How does an antibody grip a surface made largely of loops, where acidic side chains lie among arginines and small hydrophobic patches? Covering a charge costs it its water, so shape and chemistry have to be matched together. This is the problem posed by a site on bacterial phosphoribosyl-AMP cyclohydrolase.

Target sequence: MSIAQEVRFGEDGLIPVVITDAETRRLLVLCYMNAEALEKTISEGRVHTYSRSRGRVVLKGVTSGHVQALEEIRVNCDGNSLEIRVVQEVAACHAGYYSCFYRHWNPSDGTWSVDDERVFDPDRVYA

Starting antibody Fv: VH: QVQLVQSGAEVKKPGASVKVSCKAFGYTETFGRSHWVRQAPGQGLEWVGWIFADNGRTNYAQKFQGRVTMTRDTSISTAYMELSRLRSDDTAVYYCARRDLGGRPRWIWGQGTMVTVSS VL: DIQMTQSPSSVSASVGDRVTIACRASESIIKQLNWYQQRPGKAPQLLIYAADLLASGVPSRFSGSGSGTDFTLTINSLQPEDFATYYCQQNYSRAWTFGGGTKLEIK

In silico complex, binder last:
Amino acid sequence: MSIAQEVRFGEDGLIPVVITDAETRRLLVLCYMNAEALEKTISEGRVHTYSRSRGRVVLKGVTSGHVQALEEIRVNCDGNSLEIRVVQEVAACHAGYYSCFYRHWNPSDGTWSVDDERVFDPDRVYA
Amino acid sequence: QVQLVQSGAEVKKPGASVKVSCKAFGYTETFGRSHWVRQAPGQGLEWVGWIFADNGRTNYAQKFQGRVTMTRDTSISTAYMELSRLRSDDTAVYYCARRDLGGRPRWIWGQGTMVTVSS
Amino acid sequence: DIQMTQSPSSVSASVGDRVTIACRASESIIKQLNWYQQRPGKAPQLLIYAADLLASGVPSRFSGSGSGTDFTLTINSLQPEDFATYYCQQNYSRAWTFGGGTKLEIK
């Protein structure tokens, strides 16, 4: 039985996916998959996402070469979201950061802080 | 600061086994992967495999499948590689390596362990 | 496994020269290619990752290029410390593979 038949996609045909670092368990990015993207992720061993702006499944990181290798898929209690653990060499974030969660808001004083340095220049990669 | 220290040189006969250790110092985390890479005298680098620290999952080069076993003991921050049914062409320096967990790729290598297999 | 073919196997060059080293993958690895420098008696050190990104502390005279199957390491204005062996390595698959190495020697 396909894993796509065992999880609950939303009305839009998408399931939210949290991508985490298999080595550190750091949160990297939130993305979305339709059934095709999930099946390709499994069959090819590399994360594929559904691009709402492009209306199609895409290999995450194909342009940059910053692909994410599949290590493990976990499903939440309701079957309607996924955690996918990956091996990632460079970055999950289009803006050049290792994680898309590279900044935080400080509730104690209401200020923003950027935690990370860029690992690549996005203008040189996505020109 | 962060350092990998490997066990000492070994001399073995064909058909024996060898177990090399790799102890991490200066790490505050129990996660990551330990890779093993070997280099025969005068030859290039050859990847043997890796092991995840937290769950013990492994991946071995096809050439070593069935002869290599990688384990770890997280309580002493040590990874192990055991190679069985040794042949003379297993004579090599065996390195362990780990990625620095600070985001940018940076590799920390052990000093290497010479394993000599001679009849 | 993905085979990595490196050429040339050795190069003789002088301080100040420009050297290029080629690496070819048996199938597309996109940009999942690393370059390592290894001095005699020492462990390898990461030089370039993701085909063209410099590792921390690596001088700008080193550069990498390529995508797909064909990749190049370029060293501009060789220094005495650059005489070493250079390896390419793919990490596109879960199983790493290395090129055969290129020994860079003083002329």

All structures and binding effects here are computed, not measured. Binder residues are marked HC (heavy chain) or LC (light chain), and unmarked residues belong to the target. Numbering is sequential along each chain.

What happens with valine in place of LC Tyr49 and aspartate in place of LC Tyr92? The first tyrosine touches Val90 and hydrogen-bonds to the Val119 backbone; the second lies against Val67 and Arg46, bonding to the latter through its backbone. Predicted binding is greatly reduced, and no reliable complex emerges. Losing aromatic surface may be responsible, though the substitutions cannot be separated.

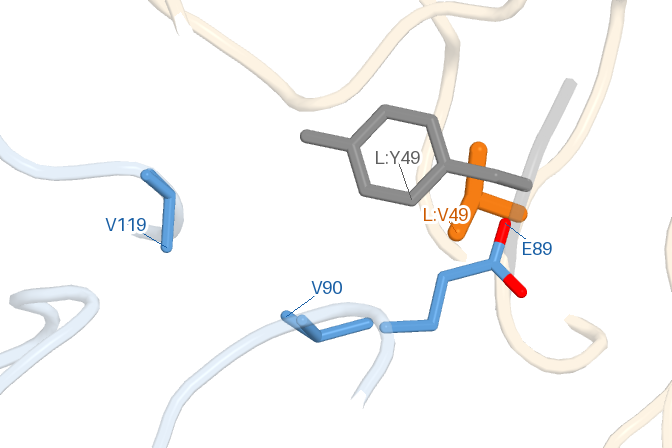
Valine (orange, new) in place of LC Tyr49 (gray, old), with the target's Glu89, Val90 and Val119 in blue. These views use one predicted model apiece and draw its polar contacts as dashes; some don't hold up in repeat predictions, and the text doesn't count them.

What about serine in place of HC Gly32, isoleucine in place of HC Arg33 and glycine in place of LC Tyr92? HC Gly32 shares a backbone hydrogen bond with Glu23, the arginine forms salt bridges with Glu23 and Glu89, and the tyrosine covers Arg46 and Val67. This variant underperforms badly in silico and finds no convincing fit. Leaving the glutamates short of a positive partner is one plausible cause.

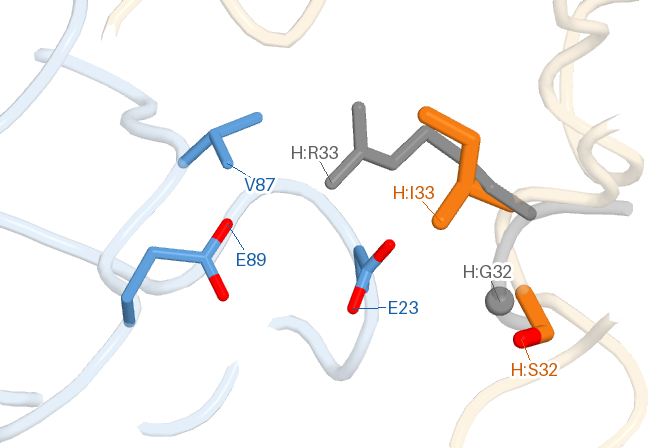
Isoleucine in place of HC Arg33 and serine in place of HC Gly32, overlaid near Glu23, Val87 and Glu89.

How does the design respond to histidine in place of HC Arg57, alanine in place of HC Gly103 and aspartate in place of LC Ser93? The arginine pairs with Glu72, the glycine has no lasting contact, and the serine grazes Arg46. Computed binding goes down sharply, leaving the binder's placement uncertain. Histidine, being shorter and mostly neutral, probably cannot sustain the salt bridge.

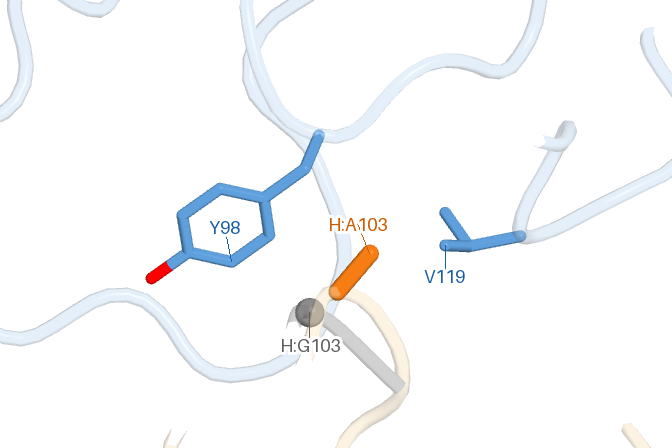
Alanine in place of HC Gly103, with Tyr98 and Val119.

What follows from arginine in place of HC Gly102 and proline in place of HC Gly103? Neither of these CDR-H3 glycines touches the target consistently. Predicted binding is improved, and both substitutions are carried forward. The arginine forms a salt bridge with Asp116, despite the like charge of nearby Arg26, while the proline rests on Glu117 and HC Leu101 now reaches Tyr98. Charge pairing and a stiffer loop may both contribute.

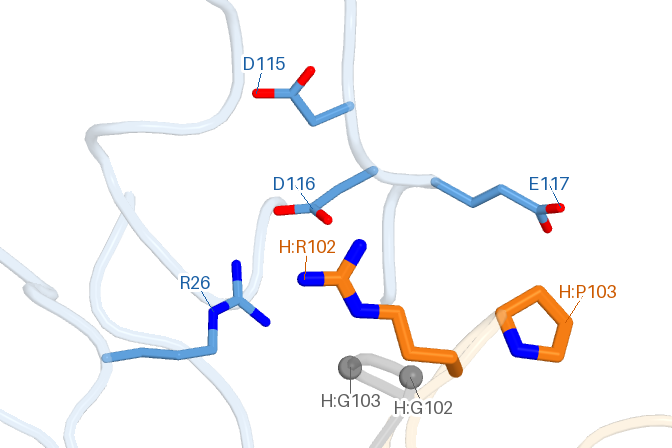
Arginine in place of HC Gly102 and proline in place of HC Gly103, overlaid near Arg26, Asp116 and Glu117.

What about tyrosine in place of LC Ile30 and leucine in place of LC Asn91? The isoleucine touches Gly65, and the asparagine hydrogen-bonds to Glu89. Against the best design so far, computed binding goes down steeply. The tyrosine reaches Leu59 and Val67, LC Gln32 loses Val67, and the leucine meets Glu89 without a hydrogen bond. Covering that carboxylate with hydrocarbon may be the main cost.

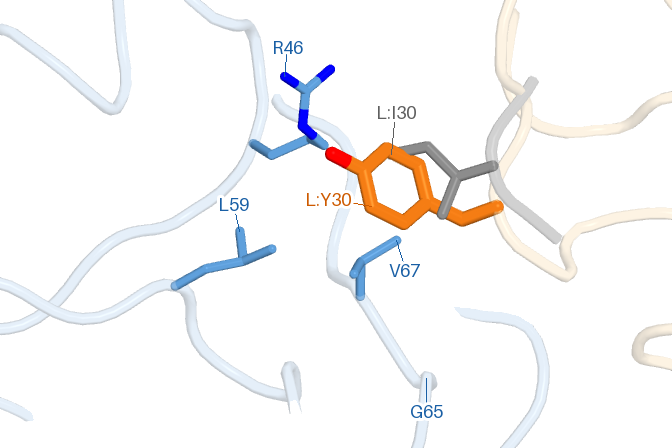
Tyrosine in place of LC Ile30, overlaid near Leu59, Gly65 and Val67.

How do phenylalanine in place of HC Trp107, leucine in place of LC Ile30 and isoleucine in place of LC Arg94 fare? The old residues respectively brush Glu89, touch Gly65 and pair with Glu71. The variant underperforms severely in silico, with no dependable arrangement on the target. Removing a positive charge beside Glu71 is a reasonable suspect.

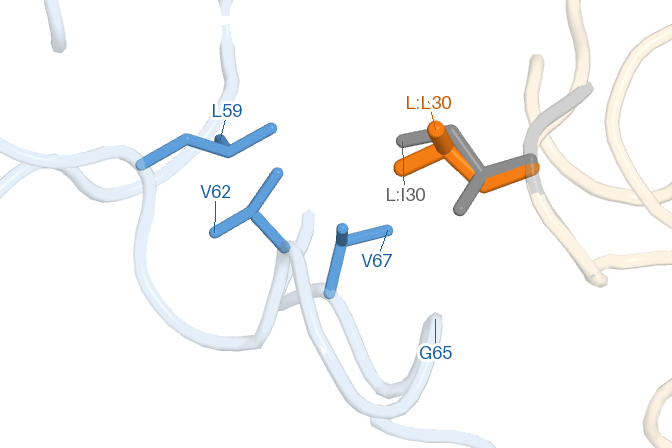
Leucine in place of LC Ile30, with Leu59, Val62, Gly65 and Val67.

What is the effect of tyrosine in place of HC Arg33 and leucine in place of HC Phe52? The arginine bridges Glu23 and Glu89, while the phenylalanine lies across Ala22, Glu23, Glu71 and Val87. Predicted binding is much reduced, and the complex is too uncertain to interpret. Tyrosine cannot supply the charge, and leucine probably covers less surface than the ring.

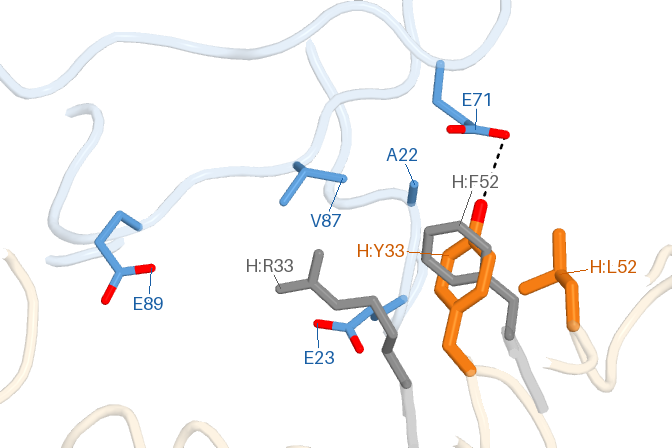
Tyrosine in place of HC Arg33 and leucine in place of HC Phe52, with Ala22, Glu23, Glu71, Val87 and Glu89.

What happens with phenylalanine in place of both HC Leu101 and LC Tyr92? The leucine touches Thr24 and Tyr98, and the tyrosine meets Arg46 and Val67. This variant outperforms the best design so far in silico and replaces it. HC Phe101 adds Glu23 to the leucine's contacts, while LC Phe92 keeps its packing and backbone bond with Arg46. Fuller packing by CDR-H3 may explain the gain, and the tyrosine hydroxyl appears dispensable.

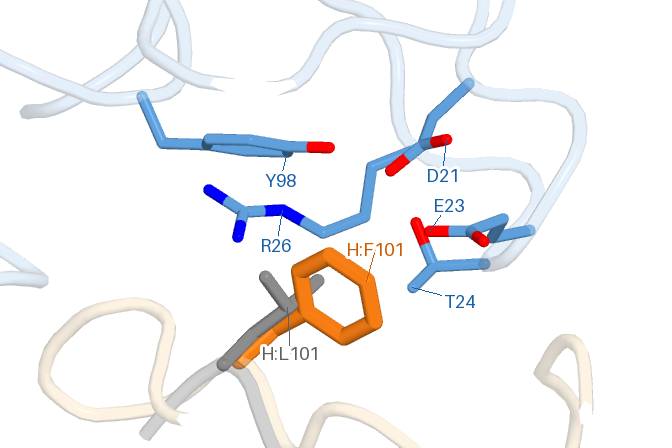
Phenylalanine in place of HC Leu101, with Glu23, Thr24 and Tyr98.

What about lysine in place of HC Arg99 and histidine in place of LC Arg94? The first arginine pairs with Glu23 and Glu89 and hydrogen-bonds to the backbone of Gln88 and Glu89; the second pairs with Glu71. Computed binding goes down a long way, and no trustworthy fit remains. Either could matter, since lysine offers fewer hydrogen bonds and histidine largely gives up the charge.

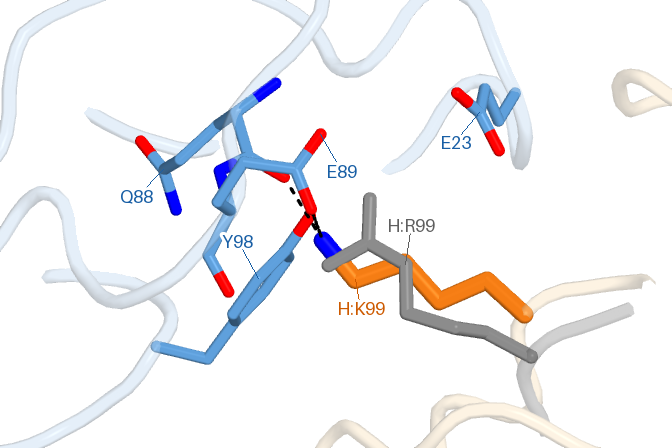
Lysine in place of HC Arg99, with Glu23, Gln88 and Glu89.

How does the design respond to glutamate in place of HC Phe31, tyrosine in place of LC Ile30 and leucine in place of LC Gln32? The old side chains rest on Arg25, Gly65 and Val67, respectively. Predicted binding is improved, and all three are kept. The glutamate forms a salt bridge with Arg25, the tyrosine spans Leu59, Gly65 and Val67, and the leucine touches Val67 and Glu89. Charge matching and broader packing likely share the credit. Since the tyrosine is accepted here, its earlier setback more probably came from losing LC Asn91.

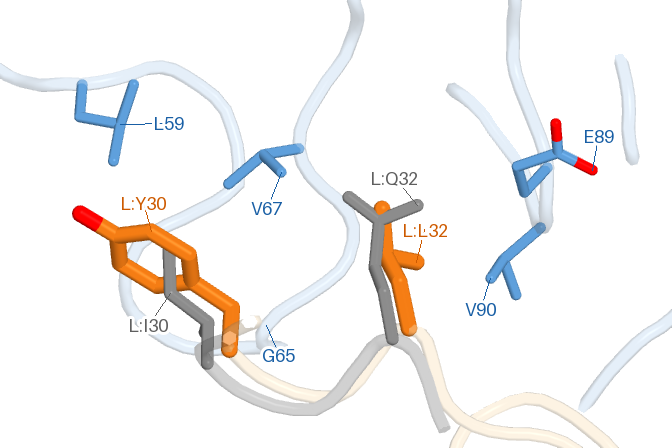
Tyrosine in place of LC Ile30 and leucine in place of LC Gln32, with Leu59, Gly65, Val67 and Glu89.

What follows from alanine in place of HC Arg104, phenylalanine in place of LC Tyr30 and methionine in place of LC Phe92? The arginine engages Glu117, Val119 and the Arg118 backbone, the tyrosine spans Leu59, Gly65 and Val67, and the phenylalanine meets Arg46 and Val67. The variant underperforms in silico. The new LC residues preserve most contacts, but alanine only skims the target, so the arginine's lost salt bridge and hydrogen bond are the likelier cause.

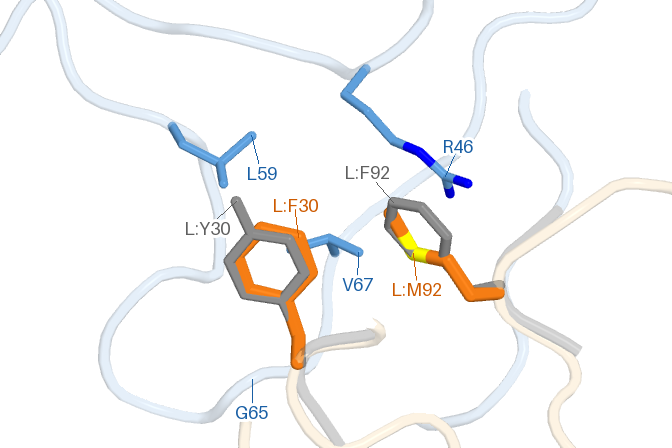
Phenylalanine in place of LC Tyr30 and methionine in place of LC Phe92, with Arg46, Leu59, Gly65 and Val67.

How do valine in place of HC Arg99, asparagine in place of HC Pro103 and arginine in place of LC Ser93 fare? HC Arg99 links Glu23, Gln88 and Glu89, the proline shares a backbone hydrogen bond with Glu117, and the serine brushes Arg46. Predicted binding is sharply reduced, with no credible complex. Valine cannot pair with the glutamates, and the loop may also loosen without proline.

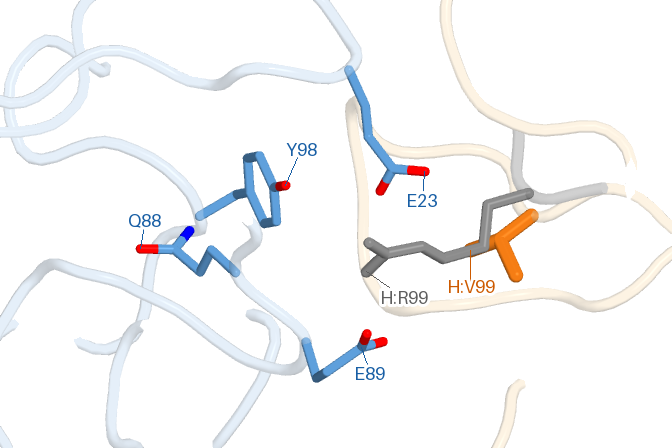
Valine in place of HC Arg99, overlaid near Glu23, Gln88 and Glu89.

What is the effect of threonine in place of both HC Ser34 and HC Arg106? Neither old residue keeps contact with the target. Computed binding goes down. The threonines make no lasting contact either, so direct interactions do not explain the result. HC Arg33 and HC Pro103 lose backbone hydrogen bonds to Glu23 and Glu117, which suggests that the loops shift.

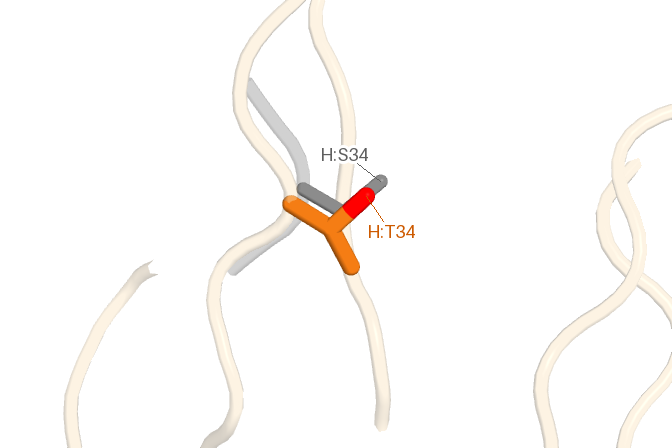
Threonine in place of HC Ser34, with no target residue near enough to show.

What happens with lysine in place of HC Arg99 and isoleucine in place of LC Leu53? The arginine links Glu23, Gln88 and Glu89, and the leucine touches Phe120. Predicted binding is essentially unchanged, and neither substitution is kept. Lysine loses Glu23 but holds Glu89 and the Gln88 backbone, while isoleucine still meets Phe120. A positive charge may suffice here, which points to the loss of LC Arg94 as the trouble in the earlier lysine variant.

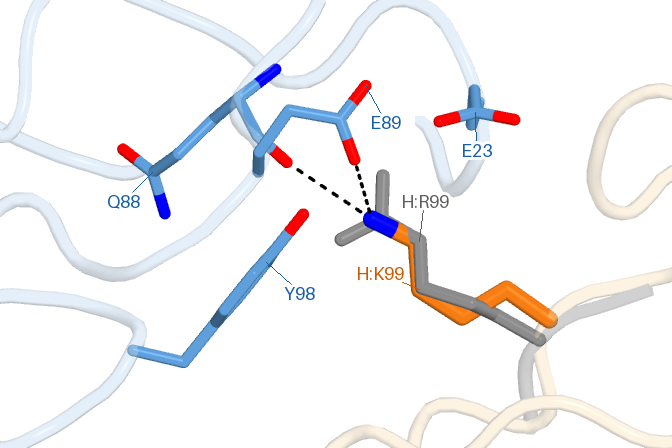
Lysine in place of HC Arg99, with Glu23, Gln88, Glu89 and Tyr98.

The best design overall carries HC Glu31, HC Phe101, HC Arg102, HC Pro103, LC Tyr30, LC Leu32 and LC Phe92, and it far outperforms the starting antibody in silico.

Its sequence: VH: QVQLVQSGAEVKKPGASVKVSCKAFGYTETEGRSHWVRQAPGQGLEWVGWIFADNGRTNYAQKFQGRVTMTRDTSISTAYMELSRLRSDDTAVYYCARRDFRPRPRWIWGQGTMVTVSS VL: DIQMTQSPSSVSASVGDRVTIACRASESIYKLLNWYQQRPGKAPQLLIYAADLLASGVPSRFSGSGSGTDFTLTINSLQPEDFATYYCQQNFSRAWTFGGGTKLEIK

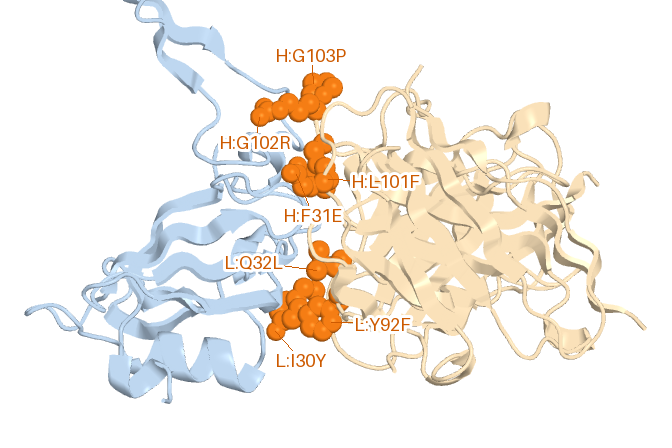
The final complex, with the target pale blue, the binder pale orange and the substituted side chains as orange spheres.

The predictions favor positive side chains facing this target's acids: HC Arg33 and HC Arg99 (or lysine at the latter) by Glu23 and Glu89, HC Arg57 and LC Arg94 around Glu71, and HC Arg102 and HC Arg104 by Asp116 and Glu117. They also favor an acid, HC Glu31, opposite Arg25, a hydrogen-bond donor, LC Asn91, beside Glu89, and the rigid HC Pro103 against Glu117.

Around these polar contacts, they favor aromatic packing from HC Phe52, HC Phe101, LC Tyr30, LC Tyr49 and LC Phe92, with LC Leu32 against Val67. They disfavor neutralizing the interface arginines, trading rings for small side chains, and disturbing residues that may support the loops. Because every variant combines substitutions, each position's individual role remains an inference.